Biochemist: The target is Peptidase P60 from Marinicauda, possibly just one domain of it.

Target sequence: MSGRVVEAARLWIGTPFCHQASARGRGCDCLGLIRGVYRDVSGKEAVLPDDPADYRPGHRYDYRQDWAQRGAEERLLTGLSRHLDTLPAGGAQAGDVLVFRMRIYGPASHCAIVSGPGAMLHAWQRRGVCETALSAGWRRRAVARFGFPSPSPAEY

Starting binder: MSDLENNPEMRRLYDEFRHDMKKEQSKIIDEVMPDGGPSDEEWDEYDRRMDEVEDELVADYMEKAAGLSAEERAELKRLFYIAADSL

The two are predicted to dock like this:
Amino acid sequence: MSGRVVEAARLWIGTPFCHQASARGRGCDCLGLIRGVYRDVSGKEAVLPDDPADYRPGHRYDYRQDWAQRGAEERLLTGLSRHLDTLPAGGAQAGDVLVFRMRIYGPASHCAIVSGPGAMLHAWQRRGVCETALSAGWRRRAVARFGFPSPSPAEY
Amino acid sequence: MSDLENNPEMRRLYDEFRHDMKKEQSKIIDEVMPDGGPSDEEWDEYDRRMDEVEDELVADYMEKAAGLSAEERAELKRLFYIAADSL
């Protein structure tokens, strides 16, 4: 699974940054990259927990349900945990998803796919999907690690 | 659940604040960490710039909220900081 994930993710390199989008080569944000790779390797769509009806580029659903402290809850982590396998803390391996806090007191708001030793793929503003160093700064901000699920034996 | 669903003016100010805060975050990212691999010094500058803009925008929006009750303004101020930290 990990080799398939990294291979699929590399096909997204150069996809322009676009908020709330997940279209390879056309636009995605950080979560949109994860959703796109999930779709590429599984054929299924990962649906966000606060988007019960629809998730579309440019759609403004975030103002409906999460204005309070509960809206600042870990939406990114919760959504990913419904579709990916939660992995033990520490040790990032190729194909893993890392989730980061950009702000020390805020919810997790950024994510990336580990692409190799000390390297990650993510969607970054103005760069689009790119590979960059999984630097000490990023590692200190990592708060969760997830794996893409393997197909069950019954599905073979 | 917040008072935003029950107070259209608070909801409008909250949405406008989030929009403005996202624009400011984009500017700071472009200026401080354009490559997505920031150094420790660049992370510190990002945090400093974000804190500064948060305080400025909260102050600006509290003046816009002068027509709300003291209780509503206090709740909205709390929601503004939560919104900014959610970026």

Structural biologist: Every structure and every verdict on binding here comes from computation rather than measurement.

Biochemist: Can S2N be regarded as beneficial for engaging the target?

Structural biologist: No, it is predicted to be inconsequential. Neither serine nor asparagine at this first-helix position holds a lasting contact. Binder E5 settles against target W67, to no evident benefit, and the starting design remains the reference.

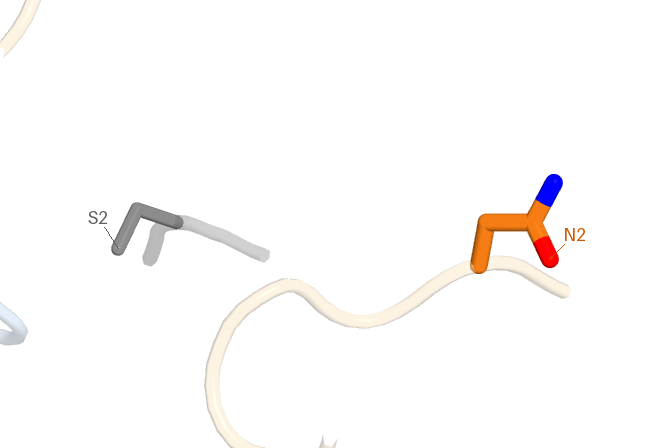
S2N, with the old binder laid onto the new pose: old side chain gray, new one orange, and target residues, blue in other close-ups, too distant to draw. In every panel, a dashed line is a polar contact in that particular model; the text follows the consensus of the predictions, so the two can differ.

Biochemist: What is your best estimate: does L4M with D47K strengthen, weaken or preserve binding?

Structural biologist: Preserves it, by this prediction, so the reference stands. Methionine rests on target W67 as leucine does. In the third helix, lysine forfeits the aspartate's salt bridges to target R103 and R141, but the binder repositions and gains backbone hydrogen bonds elsewhere, which may compensate.

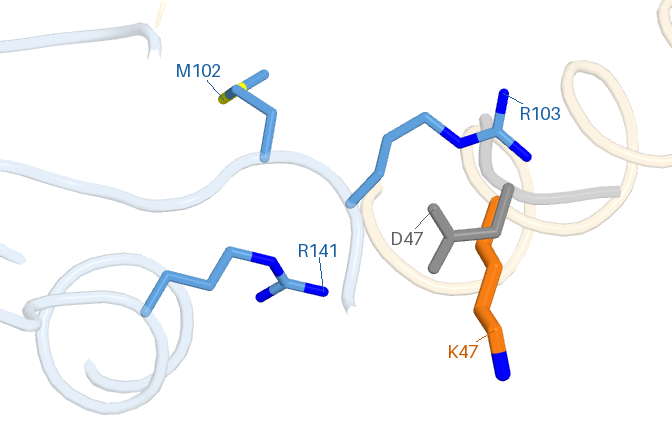
D47K near target M102, R103 and R141.

Biochemist: How does binding shift, if at all, with S26N and I29L?

Structural biologist: It shifts sharply downward in the prediction, leaving no reliable complex. In the reference's second helix, S26 hydrogen-bonds to target Q125 and I29 lies against target W124. A longer polar group or differently branched hydrophobe might fit poorly, but I can't separate the two.

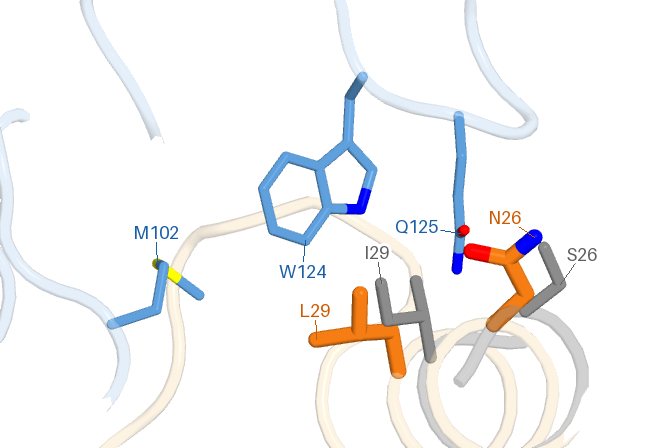
I29L and S26N near target M102, W124 and Q125.

Biochemist: How would D85Q and L87M change the interaction?

Structural biologist: They would strengthen it, as modelled, and this becomes the reference. Near the binder's C-terminus, aspartate only grazes target R103, whereas glutamine also brushes Y105, G106 and P107. Residue 87 exchanges a faint touch on target M102 for a backbone hydrogen bond to target S109. A better-seated tail may outweigh binder D35's lost salt bridge to target R127, though neither substitution can take sole credit.

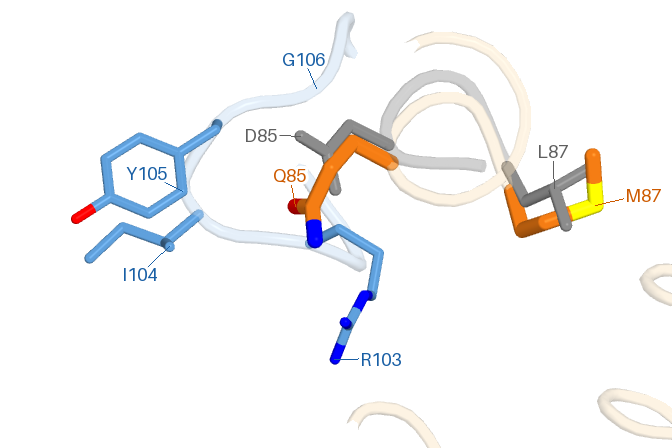
L87M and D85Q beside target R103, I104, Y105 and G106.

Biochemist: Will the target be bound less tightly after D40N and Y46R?

Structural biologist: Yes, less tightly, the model predicts. Both lie in the third helix. Asparagine gives up a salt bridge to target R140. Arginine replaces tyrosine's packing against target M102 with a hydrogen bond to its backbone, but brings positive charge near target R103 and R141. Both plausibly suit this basic patch less well.

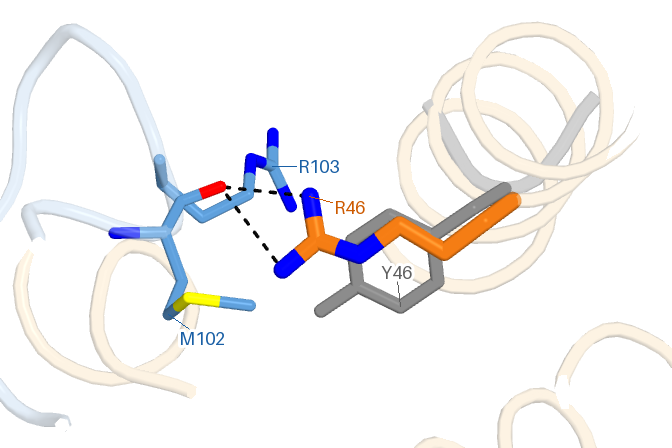
Y46R beside target M102 and R103.

Biochemist: Can I29S, E75Q and I82W together be considered beneficial?

Structural biologist: No, they are predicted to be detrimental. Serine loses isoleucine's packing against target W124 and Q125, and binder S26 and D30 lose their hydrogen bonds to that glutamine. In the fourth helix, position 75 stays uninvolved, while 82 merely trades glancing contacts with target A68 and Q69 for D66 and W67. I suspect the missing hydrophobe at 29.

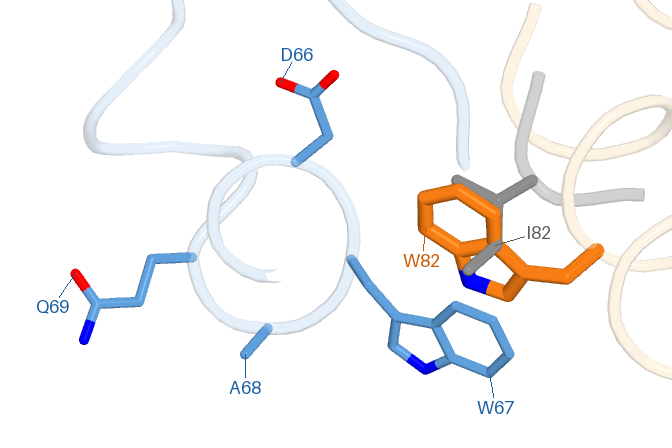
I82W near target D66, W67, A68 and Q69.

Biochemist: Would you estimate that L4V, D30N and D35P strengthen, weaken or preserve binding?

Structural biologist: They weaken it greatly, by this estimate, and no credible pose emerges. In the reference, L4 rests against target Y63 and W67, D30 bonds with target Q125 and R126, and the backbone of loop residue D35 hydrogen-bonds to target R127. Valine shortens the first contact, asparagine removes a charge and proline constrains the loop; any could contribute.

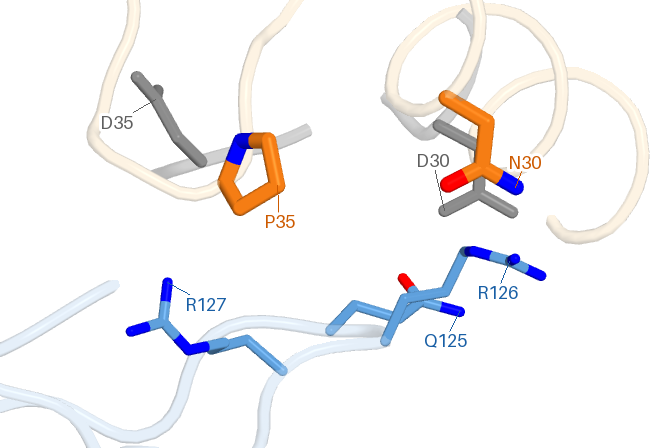
D30N and D35P near target Q125, R126 and R127.

Biochemist: Can you tell me how binding shifts with E5P, D35E and A84V?

Structural biologist: The predicted shift is downward. Glutamate at 35 keeps the backbone bond to target R127 and adds a salt bridge, but proline at 5 abandons packing and a salt bridge with target R64. Residue 84 goes from skimming target R103 to skimming Y105, and binder S86 leaves target P107. Losses at the ends seem to outweigh the loop's gain.

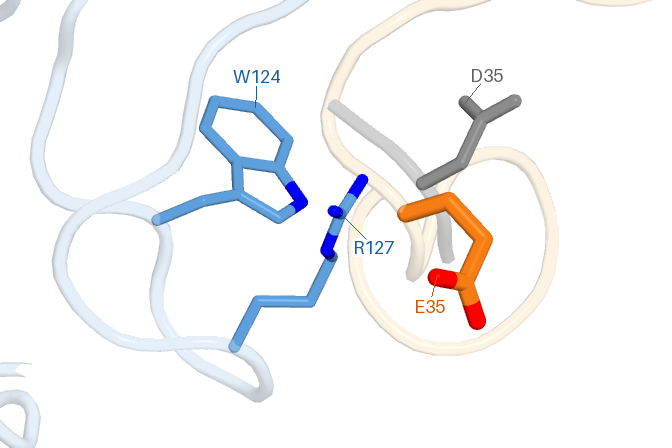
D35E beside target W124 and R127.

Biochemist: What would D3T, D35N and G37S do to the interaction?

Structural biologist: They likely wouldn't change it in the prediction, so we keep the reference. Position 3 remains uninvolved. Asparagine retains the backbone bond to target R127, suggesting that charge at 35 is dispensable here. Where glycine grazes target T132 and W138, serine hydrogen-bonds to target S135 and the A133 backbone, without net reward.

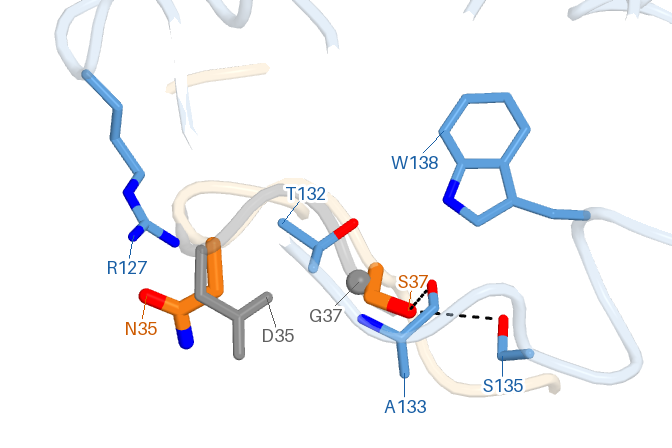
D35N and G37S with target R127, T132, A133, S135 and W138.

Biochemist: Is the target held less tightly after R11S, Y14F and D30E?

Structural biologist: Yes, less tightly, as computed. Along the second helix, serine loses arginine's contact with target Y63, while residue 14 moves from the edge of target Y61 onto P57. Glutamate at 30 keeps the salt bridge to target R126 but drops the hydrogen bond to Q125. Either loss could matter.

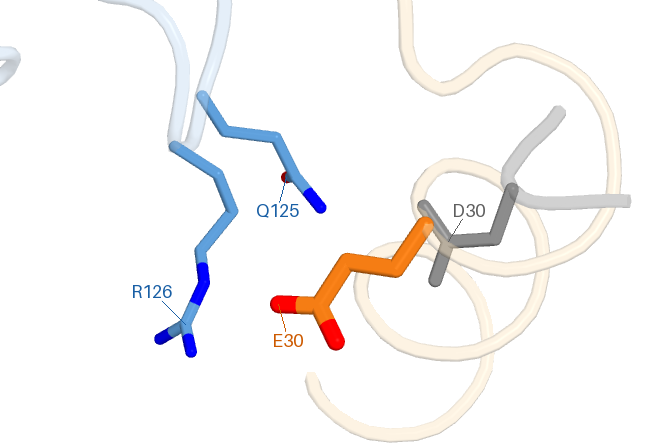
D30E beside target Q125 and R126.

Biochemist: Can I29A, E54R and Q85D be regarded as beneficial?

Structural biologist: No, they are predicted to be severely detrimental, with no trustworthy placement. Alanine removes most of the side chain lying against target W124 and Q125. Arginine at 54 turns a salt-bridge partner of target R103 into a like charge, and Q85D undoes part of the earlier tail change. Their shares are unresolved.

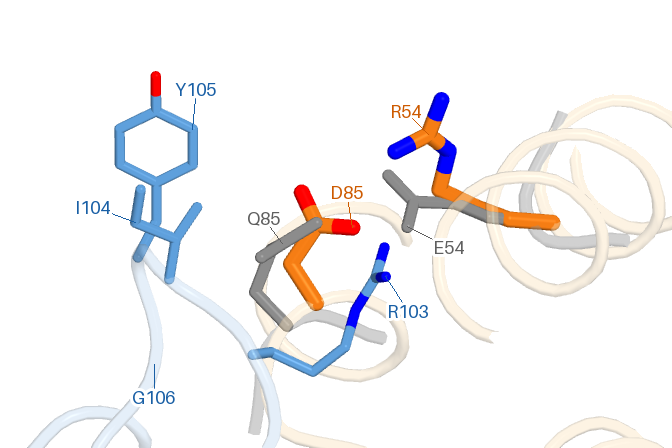
Q85D and E54R laid onto the earlier design's pose, near target R103, I104, Y105 and G106.

Biochemist: By your best estimate, does Y14W strengthen, weaken or preserve binding?

Structural biologist: It weakens predicted binding substantially. Tyrosine only brushes target Y61, and tryptophan finds no stable partner in the altered pose. So small a contact loss doesn't explain the drop; perhaps the larger ring disturbs how the binder sits.

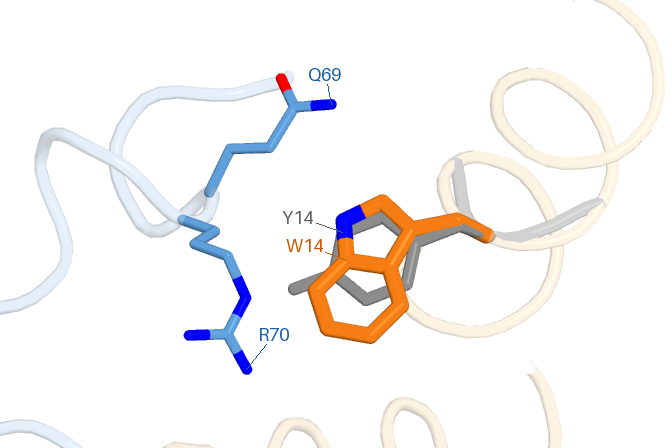
Y14W near target Q69 and R70, with the old binder laid onto the new pose.

Biochemist: Which way, if any, does binding shift with P38A?

Structural biologist: Upward, in the prediction, giving a new reference. Proline in this loop leans on target W138, whereas alanine just skims target T132, A133 and S135. However, the backbone of binder G37 now hydrogen-bonds to target S135 and W138, and binder D35 regains its salt bridge to target R127. Removing the rigid ring probably lets the loop settle better, even though binder S26 and I29 lose contact with target Q125.

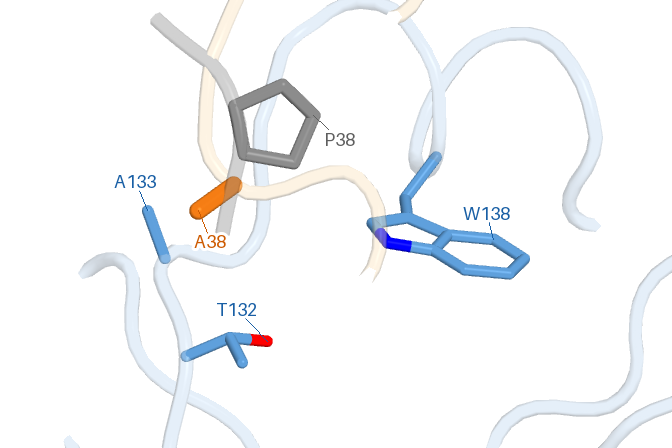
P38A beside target T132, A133 and W138.

Biochemist: How would D30P change the interaction?

Structural biologist: It would weaken it greatly, according to the model. Both residues lie against target R126, but the binder moves, and its distant A84 and Q85 lose backbone hydrogen bonds to target R103 and Y105. Proline lacks the amide hydrogen a helix needs, so I infer a distortion that spreads across the interface.

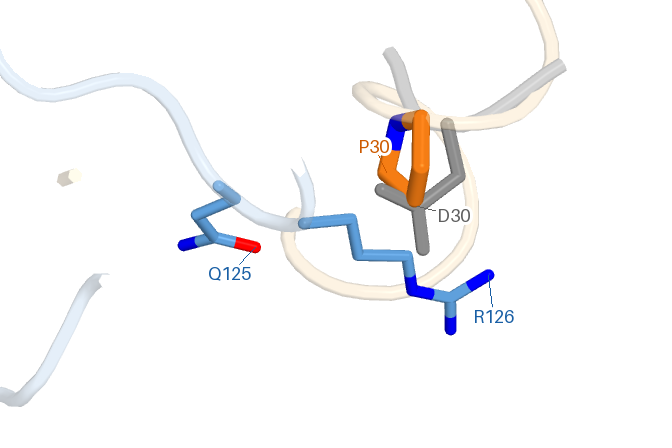
D30P near target Q125 and R126.

Biochemist: Will binding be less tight after D47Y, R78N and S86Y?

Structural biologist: Yes, it is expected to be less tight. Tyrosine at 47 trades salt bridges to target R140 and R141 for packing and hydrogen bonds around M102, R103 and R141. Residue 78, previously uninvolved, grazes target Y63, and 86 leaves target Y105 for A53, Y55, W67 and P107. Meanwhile binder G37, W43 and M50 lose contacts, so the added bulk may displace a better arrangement.

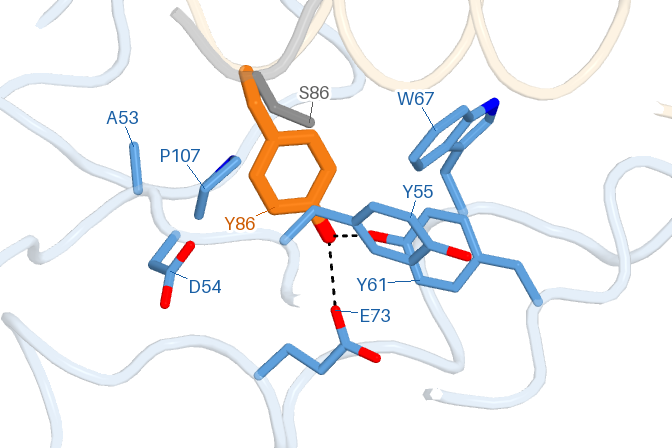
S86Y among target A53, D54, Y55, Y61, W67, E73 and P107, with the old binder laid onto the new pose.

Biochemist: Do D15E, D35P and I82V count as beneficial?

Structural biologist: No, they are strongly detrimental in the prediction, which finds no dependable complex. In the reference, D15 has no steady partner and I82 scarcely reaches target Y105, but D35 forms a salt bridge with target R127. Proline at 35 again accompanies a collapse, making it my suspect, though it never appears alone.

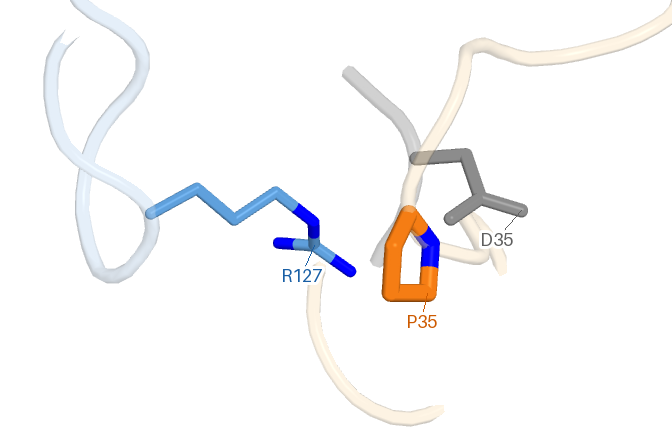
D35P near target R127.

Biochemist: What is your estimate for D30Y, E54Q and M87L: stronger, weaker or preserved binding?

Structural biologist: Stronger, by this prediction, and the variant becomes the reference. Tyrosine keeps residue 30 against target R126 and adds a backbone hydrogen bond, while binder P34 joins in. Aromatic rings pair well with arginine, which may help. Glutamine at 54 surrenders the salt bridge to target R103, and 87 keeps the same light contacts around target M102 and P107. The gain belongs to the combination.

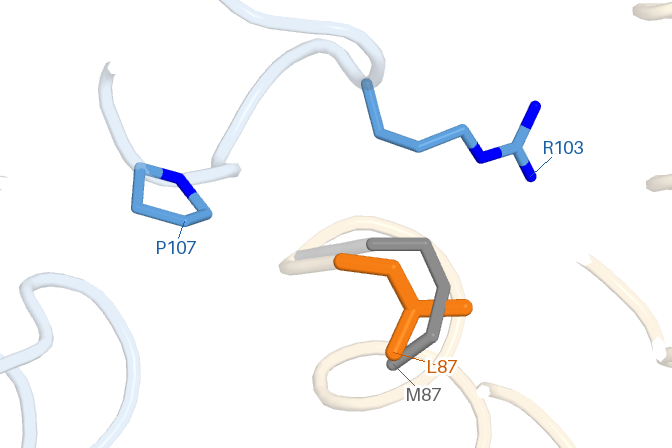
M87L near target R103 and P107.

Biochemist: How does binding shift, if at all, with A84S?

Structural biologist: It shifts downward, as modelled. The backbone bond to target R103 survives, but the binder resettles, and its Y46, D51 and Q85 lose interactions with that arginine. New contacts from binder I82 and L87 apparently don't compensate. The added hydroxyl may upset the arrangement around target R103.

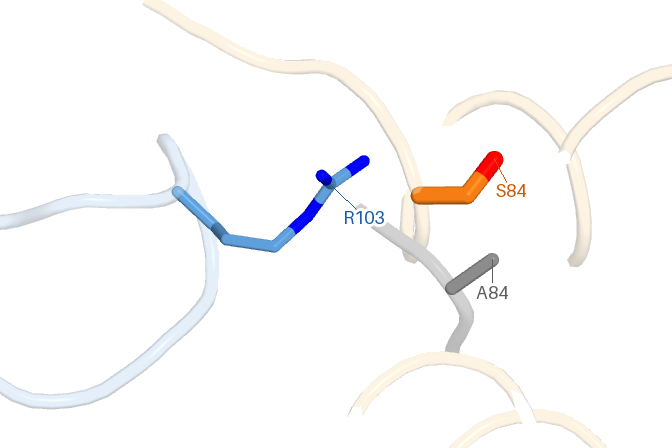
A84S beside target R103.

Biochemist: Which design comes out best overall?

Structural biologist: The reference from step 17, with a confident interface and far better predicted binding than the start. It carries D30Y, P38A, E54Q and D85Q, with position 87 back to leucine.

Final binder: MSDLENNPEMRRLYDEFRHDMKKEQSKIIYEVMPDGGASDEEWDEYDRRMDEVQDELVADYMEKAAGLSAEERAELKRLFYIAAQSL

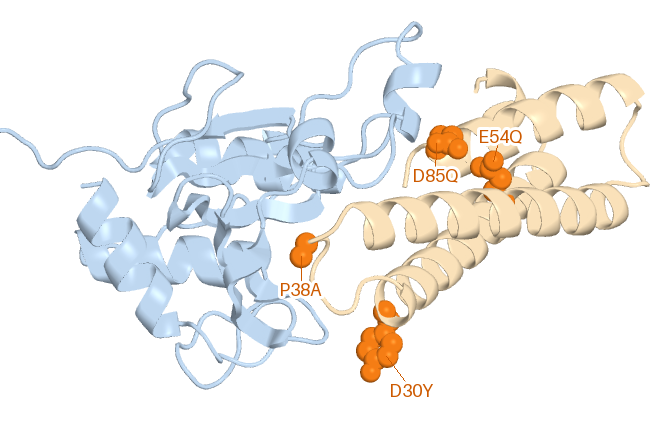
The whole final complex, target pale blue and binder pale orange, with side chains that differ from the start as orange spheres.

Biochemist: So what does this target want from a binder?

Structural biologist: The predictions favor hydrophobic packing supported by acids and backbone hydrogen bonds. Binder I29, W43 and Y46 gather around target M102, with I29 also meeting target W124, and W43 meeting target W138. Binder D35, D47 and D51 pair with target R127, R141 and R103, respectively, although charge at 35 and 47 appears negotiable.

They also favor tyrosine at 30 against target R126, and small residues at 36 to 38, letting the loop's backbone reach target S135 and W138. At the tail, alanine at 84 and glutamine at 85 engage target R103 through G106.

The clearest things to avoid, each tested alone, are proline at 30, tryptophan at 14 and serine at 84. On weaker evidence from combined substitutions, the predictions also disfavor replacing I29, putting proline at 35, and placing arginine at 46 or 54, facing the target's own arginines.